Designing a helical minibinder against YvdT

The site on YvdT, a putative HTH-type transcriptional regulator from Planococcus, posed a problem of mixed chemistry: its helices present methionines, aromatic rings and small aliphatic groups close to charged side chains. A binder had to cover the nonpolar surface without leaving polar groups stranded. All structures and binding effects described here were predicted by computation, and none was measured.

Target sequence: MNKKDKIISAAISVFRQKGIEKTTISDIVKEAGIAQGTFYLYFPSKMALMPAIAEILVGKMEDSLKRNVHSKDIAQQLTEIINALFEFTAENKDLTILMYSGLTQTSHLKDWELIYLPVYQWVENLLTIAQESNAIPSGIKIEYMARILIGMIEAAAEQNYLFNEQDPAKIKEFREELQKMIFRALSLPL

Starting sequence of the 63-residue, two-helix binder: SLAEIFLERAERQMEMALEFLEDTSENNPDEKIAENLKFFIFFYKSLMKEKIRNIMKIEKQKQ

Modelled complex:
């Protein structure tokens, strides 16, 4: 594991223990086993870590999608995406909450867009293939739909795992209604 | 602040949703498709508003 990754991992660990405000660069470098000067080679400040933490979370999301989406049929691909993102959110509650707690430390919404771009482009490719084969309507603007789909599924999963304690049966019910909503929007058979 | 960041993002996402509806209506006059997309966008906006409320609760716990 390279030094940049060691710093990010150590920062996540210390932030979980002490919270962002109480964490010092000294805490992070001690946890990482590196010199304080080495920290500054990679990050100009504690707050510069927040985009890197977001990159880790979204990278894990992208990996989960690629591991779990196997079908060539767009309806099944969408179902697999929903399931993968719900499972991802359930497995990464603490990291997601940490990211949101720290967002006041970043001033740039465009950093957020750049971090998600690989995931958006991956979904865009699936939707483009489906549109070219007439499986979804030709009038749907793929760039917007990809971003709306990811944002919607993510928000739905977070509502069920992060912000409410829902039993598995209610989560399954919500997931099914979400799938129906998405399928209707894309003119896919229920 | 967190509120400012999420308001800016929410405004951009709502603008994107409106552009999406407008573009789709102009390029696809099918009333059923348009109705389904309106409901879909309404649902999306509702989820985003609830997400913002929850994130703001996390911010208040630090005050």
């Amino acid at each position: 594991m390279n030094k940049k990754d060691k710093i990010i991992s150590a920062a996540i660990s210390v932030f979980r223990q002490k919270g962002i405000e109480k964490t010092t660069i000294s805490d992070i470098v001690k946890e990482a086993g590196i010199a304080q000067g080495t920290f500054y080679l990679y990050f100009p400040s504690k707050m510069a870590l927040m985009p890197a933490i977001a990159e880790i979370l979204v990278g894990k999301m992208e990996d989960s999608l690629k591991r779990n989406v196997h079908s060539k049929d767009i309806a099944q691909q969408l179902t697999e995406i929903i399931n993968a993102l719900f499972e991802f959110t359930a497995e990464n509650k603490d990291l997601t909450i940490l990211m949101y707690s720290g967002l006041t430390q970043t001033s740039h919404l465009k950093d957020w867009e750049l971090i998600y771009l690989p995931v958006y482009q991956w979904v865009e490719n699936l939707l483009t293939i489906a549109q070219e084969s007439n499986a979804i309507p030709s009038g749907i603007k793929i760039e917007y739909m990809a971003r709306i789909l990811i944002g919607m599924i993510e928000a739905a999963a977070e509502q069920n795992y992060l912000f409410n304690e829902q039993d598995p049966a209610k989560i399954k019910e919500f997931r099914e209604e979400l799938q129906k909503m998405i399928f209707r929007a894309l003119s896919l058979p229920l | 602040s967190l509120a400012e960041i999420f308001l800016e993002r929410a405004e951009r996402q709502m603008e994107m949703a409106l552009e999406f509806l407008e573009d789709t209506s102009e390029n696809n006059p099918d009333e059923k498709i348009a109705e389904n997309l309106k409901f879909f966008i309404f649902f999306y906006k509702s989820l985003m508003k609830e997400k913002i409320r929850n994130i703001m609760k996390i911010e208040k716990q630090k005050q």

Each design was compared with its parent, the best design up to that point. Replacements always refer to the binder.

1. F to Y at position 43, with I to E at position 55, was predicted to bind far more weakly. Binder F43 had rested on target M152, L178 and M181, and I55 on target Y100. Both replacements brought polar groups to nonpolar contacts, a plausible penalty, but no reliable pose emerged to show which mattered. The parent was kept.

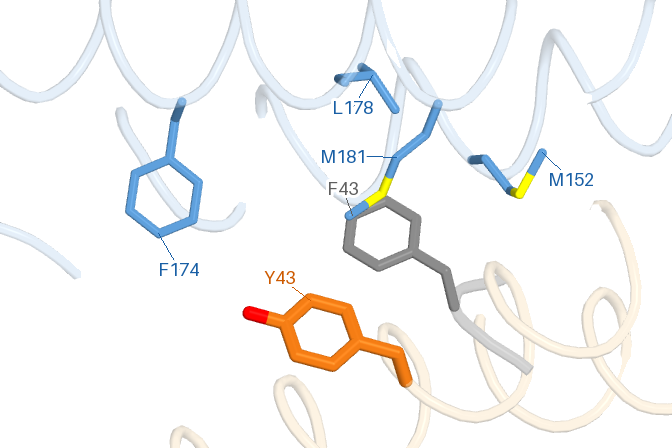
F to Y at position 43 near target M152, F174, L178 and M181, with the old side chain gray, the new one orange and target residues blue. Only one of the repeated predictions is pictured each time, with dashes for its possible hydrogen bonds; a bond that most other predictions lack is treated as absent in the text.

2. F to A at position 20 and Y to E at position 44 strongly underperformed in silico. Binder F20 had covered target I140, Y144, M145 and I148, whereas alanine reached only Y144. Glutamate at 44 stayed against target I148 and M152 but lost G151, and the binder shifted. Removing two rings while putting a charge on greasy surface probably explained the decline. Neither replacement was retained.

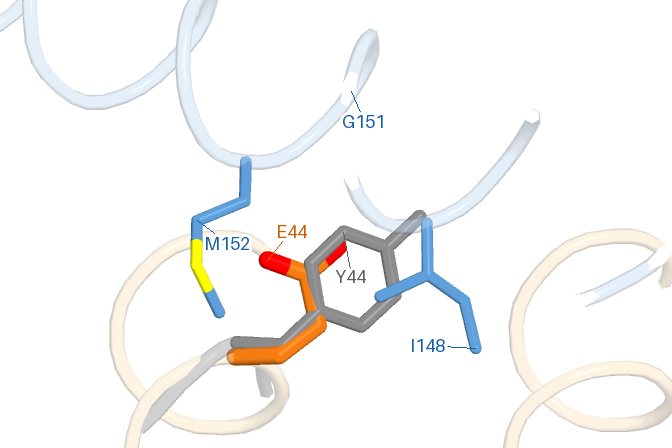
Y to E at position 44, beside target I148, G151 and M152.

3. E to W at position 8, T to I at position 24 and N to Y at position 36 ranked far lower. Binder E8 had no steady partner and T24 only grazed target G139, but N36 had hydrogen-bonded to the backbone of target R184. Tyrosine may have disrupted that bond, although without a dependable pose the cause stayed open. The parent stood.

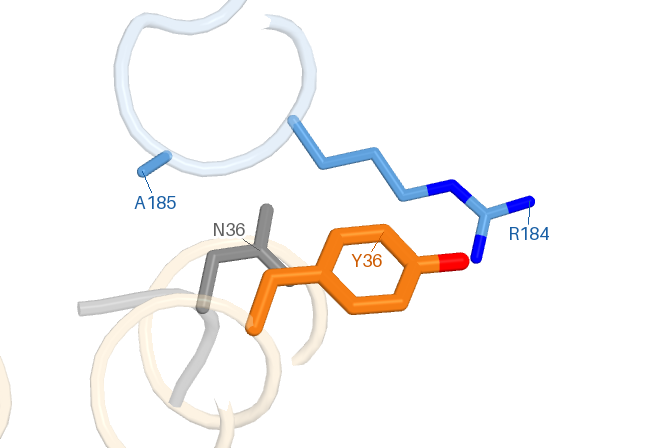
N to Y at position 36, with target R184 and A185.

4. L to E at position 37 plus F to L at position 40 was computed to be highly unfavorable. Binder L37 had lain on target A185, and F40 among target M145, I148, L149, M152, M181, I182 and A185. The complex could not be modelled with confidence. A carboxylate beside this hydrophobic patch could be costly to desolvate, though the smaller residue at 40 might also have contributed. Both were discarded.

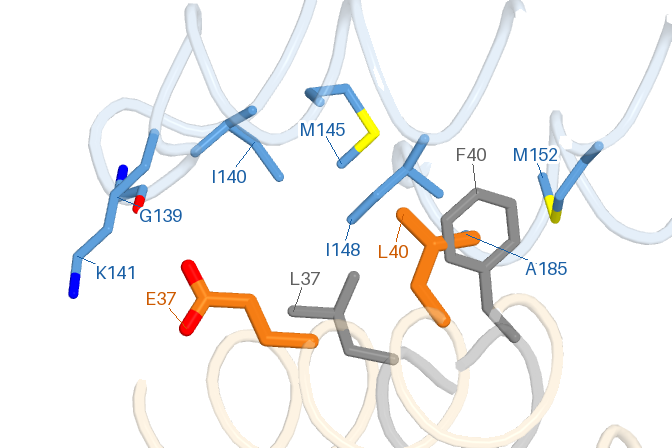
F to L at position 40 and L to E at position 37, with target residues including M145, I148, M152 and A185.

5. T to R at position 24 and L to Y at position 47 were predicted to destabilize the complex severely. Binder T24 had been marginal to the interface, while L47 sat against target A156. A bulky phenol may not have fitted there, but no trustworthy pose was available to confirm crowding. The parent was unchanged.

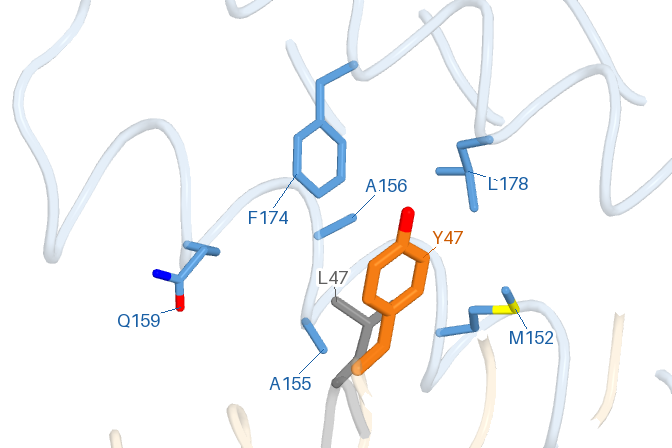
L to Y at position 47, near target A155, A156, Q159 and F174.

6. I to L at position 33 and L to I at position 37 ranked higher. Binder residue 33 still touched target P137 and residue 37 still touched A185, while the distant binder I58 gained target F163. Exchanging isomers preserved hydrophobicity and perhaps refined the fit, but the contacts offered little explanation. This design became the parent.

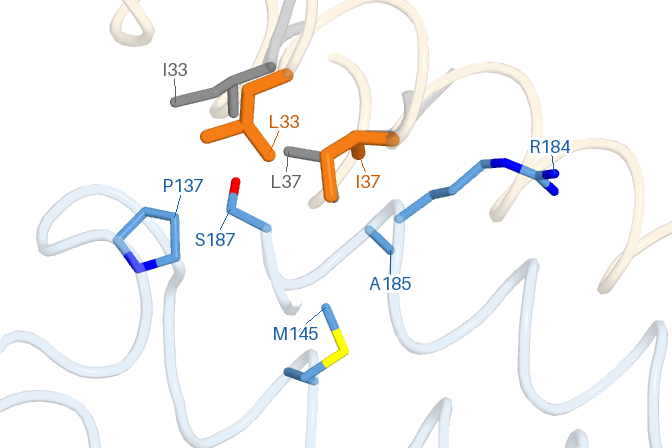
I to L at position 33 and L to I at position 37, near target P137, R184 and A185.

7. D to E at position 23 left predicted binding about the same. Binder D23 had contacted target K141, whereas the longer glutamate only brushed K141 and Y144. With the charge conserved, close contact at this edge seemed to matter little. Aspartate stayed.

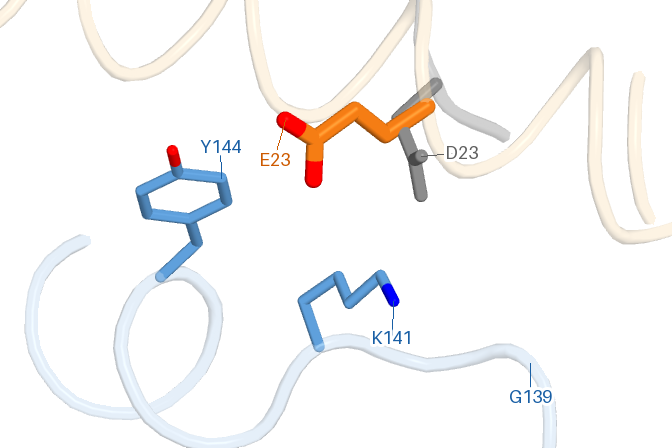
D to E at position 23, with target G139, K141 and Y144.

8. I to L at position 5, E to I at position 50 and N to R at position 54 were predicted to weaken binding. Binder residue 5 kept target L109 but lost T104. Isoleucine at 50 settled against target Q159, while arginine at 54 kept target F163 but gave up asparagine's hydrogen bond to Q159. Binder F43 also lost target L178, and K51 lost A155. These losses apparently outweighed the gain, and the parent remained.

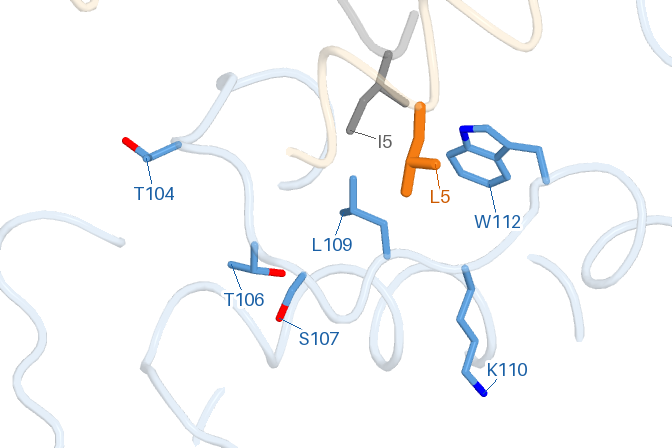
I to L at position 5, near target T104, L109 and W112.

9. I to F at position 5, K to V at position 51 and I to M at position 58 outperformed the parent in silico. Binder residue 5 moved from target T104 and L109 to Y100, L103 and T104, a surface suited to an aromatic ring. Valine at 51 surrendered lysine's hydrogen bond to target Y100 and salt bridges to E154 and E158, but kept A155 and added F163. Methionine at 58 kept target F163 and lost S101. New salt bridges joined binder R9 to target E158 and binder R12 to target E113. Better nonpolar packing with relocated charge pairs may have explained the gain. All three were carried forward.

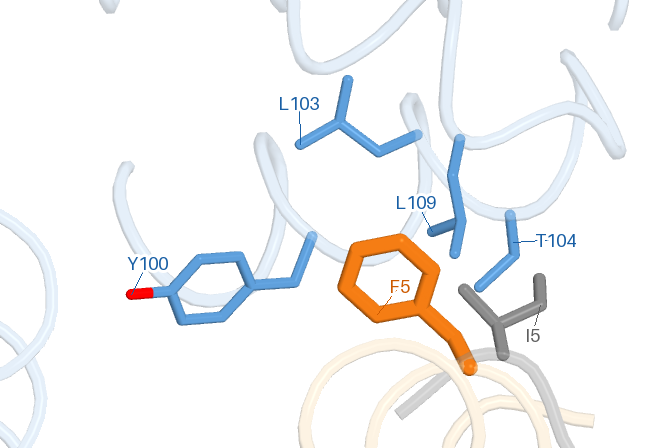
I to F at position 5 beside target Y100, L103, T104 and L109, with the old binder laid onto the new pose.

10. R to K at position 9, F to L at position 20 and F to W at position 43 were computed to be favorable. Binder residue 9 stayed on target W112 and switched its salt bridge from E158 to E154. Leucine at 20 kept target M145 and I148, trading I140 and Y144 for K141. Tryptophan at 43 retained target M152, L178 and M181 and also reached F174 and E177. The broader indole was an attractive explanation, though it was never tested alone. The trio entered the parent.

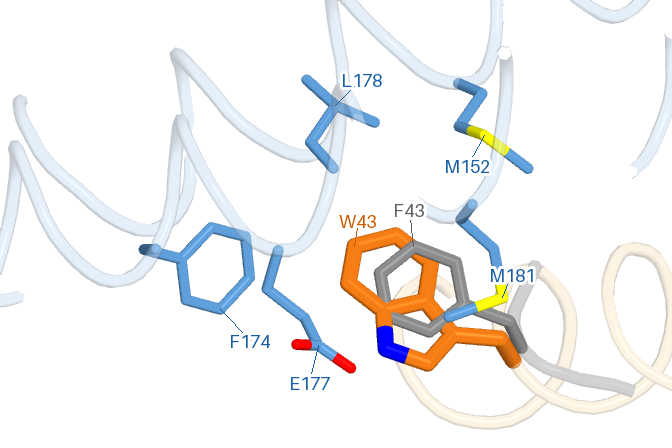
F to W at position 43, among target M152, F174, E177, L178 and M181.

11. F to L at position 40 with N to K at position 54 ranked about level with the parent. The binder's new leucine held target M152, M181, I182 and A185 but lost M145, I148 and L149. Lysine at 54 stayed on target F163 and moved its hydrogen bond from Q159 to N164. Leucine's tolerance here cast suspicion on the glutamate in design 4, although the parents differed. Neither replacement was adopted.

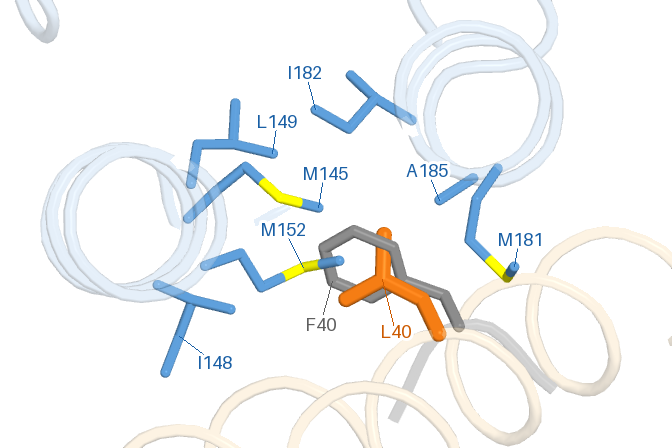
F to L at position 40, with target M145, I148, L149, M152, M181, I182 and A185.

12. L to I at position 20, L to I at position 33 and N to Y at position 54 made little difference in silico. Binder residue 20 exchanged target K141 for Y144 while keeping M145 and I148, and residue 33 remained on P137. Tyrosine at 54 lay against target F163 and hydrogen-bonded to N164 instead of Q159. Polar contacts elsewhere were both gained and lost, suggesting an even trade. The parent was retained.

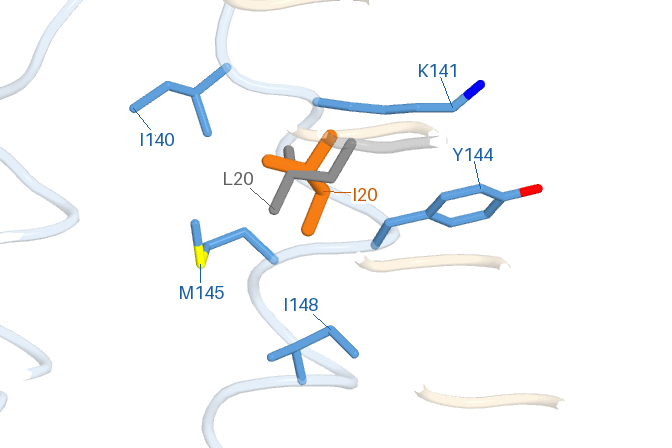
L to I at position 20, near target K141, Y144, M145 and I148.

13. F to E at position 5, F to L at position 39 and L to F at position 47 were predicted to bind much more weakly. Binder F5 had by then spanned target Y100, L103, T104, L109 and W112. Binder F39 had touched target M181, and L47 had nestled against A155, A156, Q159 and F174. No credible pose resulted. Charge at 5 or bulk at 47, echoing design 5, could have been responsible. All three were dropped.

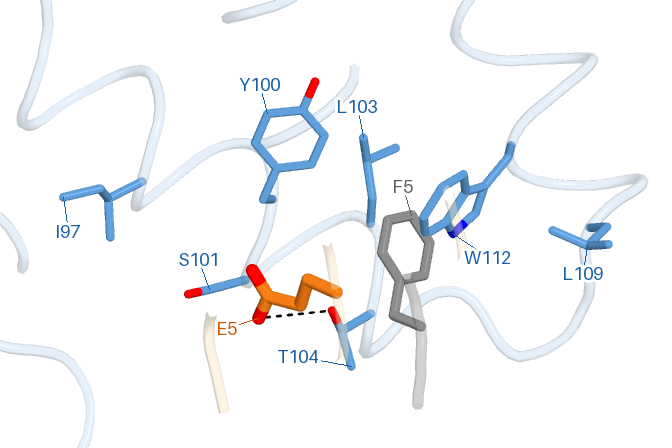
F to E at position 5, with target residues including Y100, L103, T104, L109 and W112.

14. F to M at position 40, on its own, was predicted to stabilize the complex. The binder's methionine kept target M145, M152, M181 and A185 while releasing I148, L149 and I182. Binder A17 picked up target I148, and N28 bonded to the backbone of target S138, though both had also happened in design 11. Unlike leucine, methionine still reached M145, so its length and flexibility may have suited this methionine-lined hollow. It became the new parent.

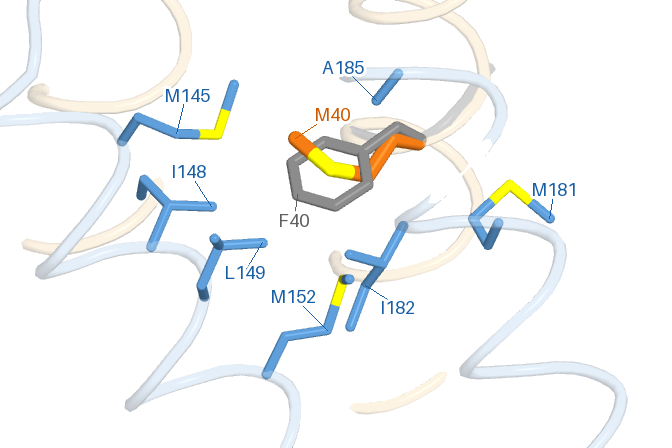
F to M at position 40, with target M145, I148, L149, M152, M181, I182 and A185.

15. K to Y at position 9 and I to G at position 37 ranked lower. Binder residue 9 left target W112 for L109, and glycine scarcely reached target A185, where isoleucine had packed. Binder F5 also lost target Y100, and F6 lost F163. Thinner packing and glycine's poor helix propensity were plausible causes. The parent was kept.

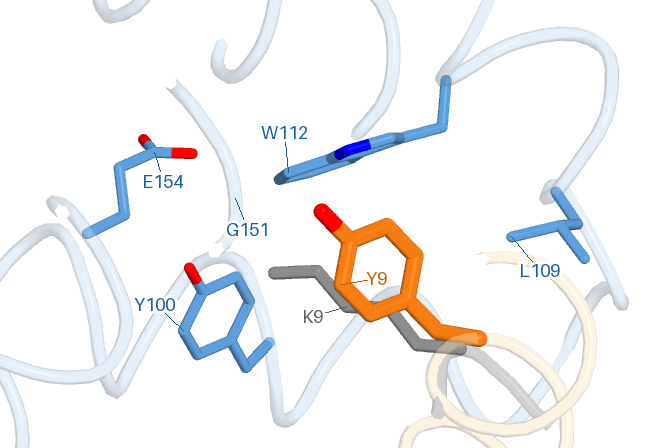
K to Y at position 9, near target Y100, L109, W112 and E154.

Design 14 was the best overall. It combined the replacements from designs 6, 9, 10 and 14, had a confidently predicted interface, and ranked far higher than the start.

Final sequence: SLAEFFLEKAERQMEMALELLEDTSENNPDEKLAENIKFMIFWYKSLMKEVIRNIMKMEKQKQ

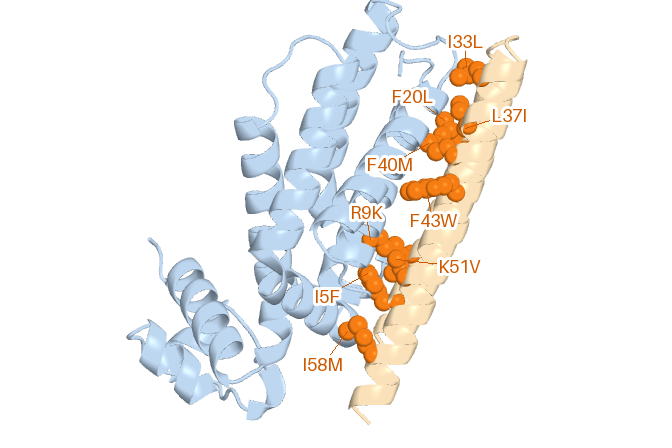
The final complex, with the target pale blue, the binder pale orange and side chains that differ from the start as orange spheres.

The predictions favored a largely hydrophobic binder face. At its center, position 40 preferred methionine against target M145, M152 and M181, the only gain traced to a single replacement. The best design flanked it with tryptophan at 43 reaching target F174 and L178, tyrosine at 44 over I148 and G151, and leucine at 47 on A155 and A156. Phenylalanine at binder position 5 covered target Y100 and W112. Aliphatic side chains suited binder position 20 near target M145, 33 on P137, 37 on A185, and 51 and 58 on F163. Polar contacts completed the rim, including binder R12 with target E113 and binder N36 with the R184 backbone.

The predictions disfavored designs with glutamate at 5, 37, 44 or 55, an aromatic ring at 36 or 47, or a side chain pared away at 20 or 37. Each of those came with other replacements, so they remained cautions rather than isolated effects.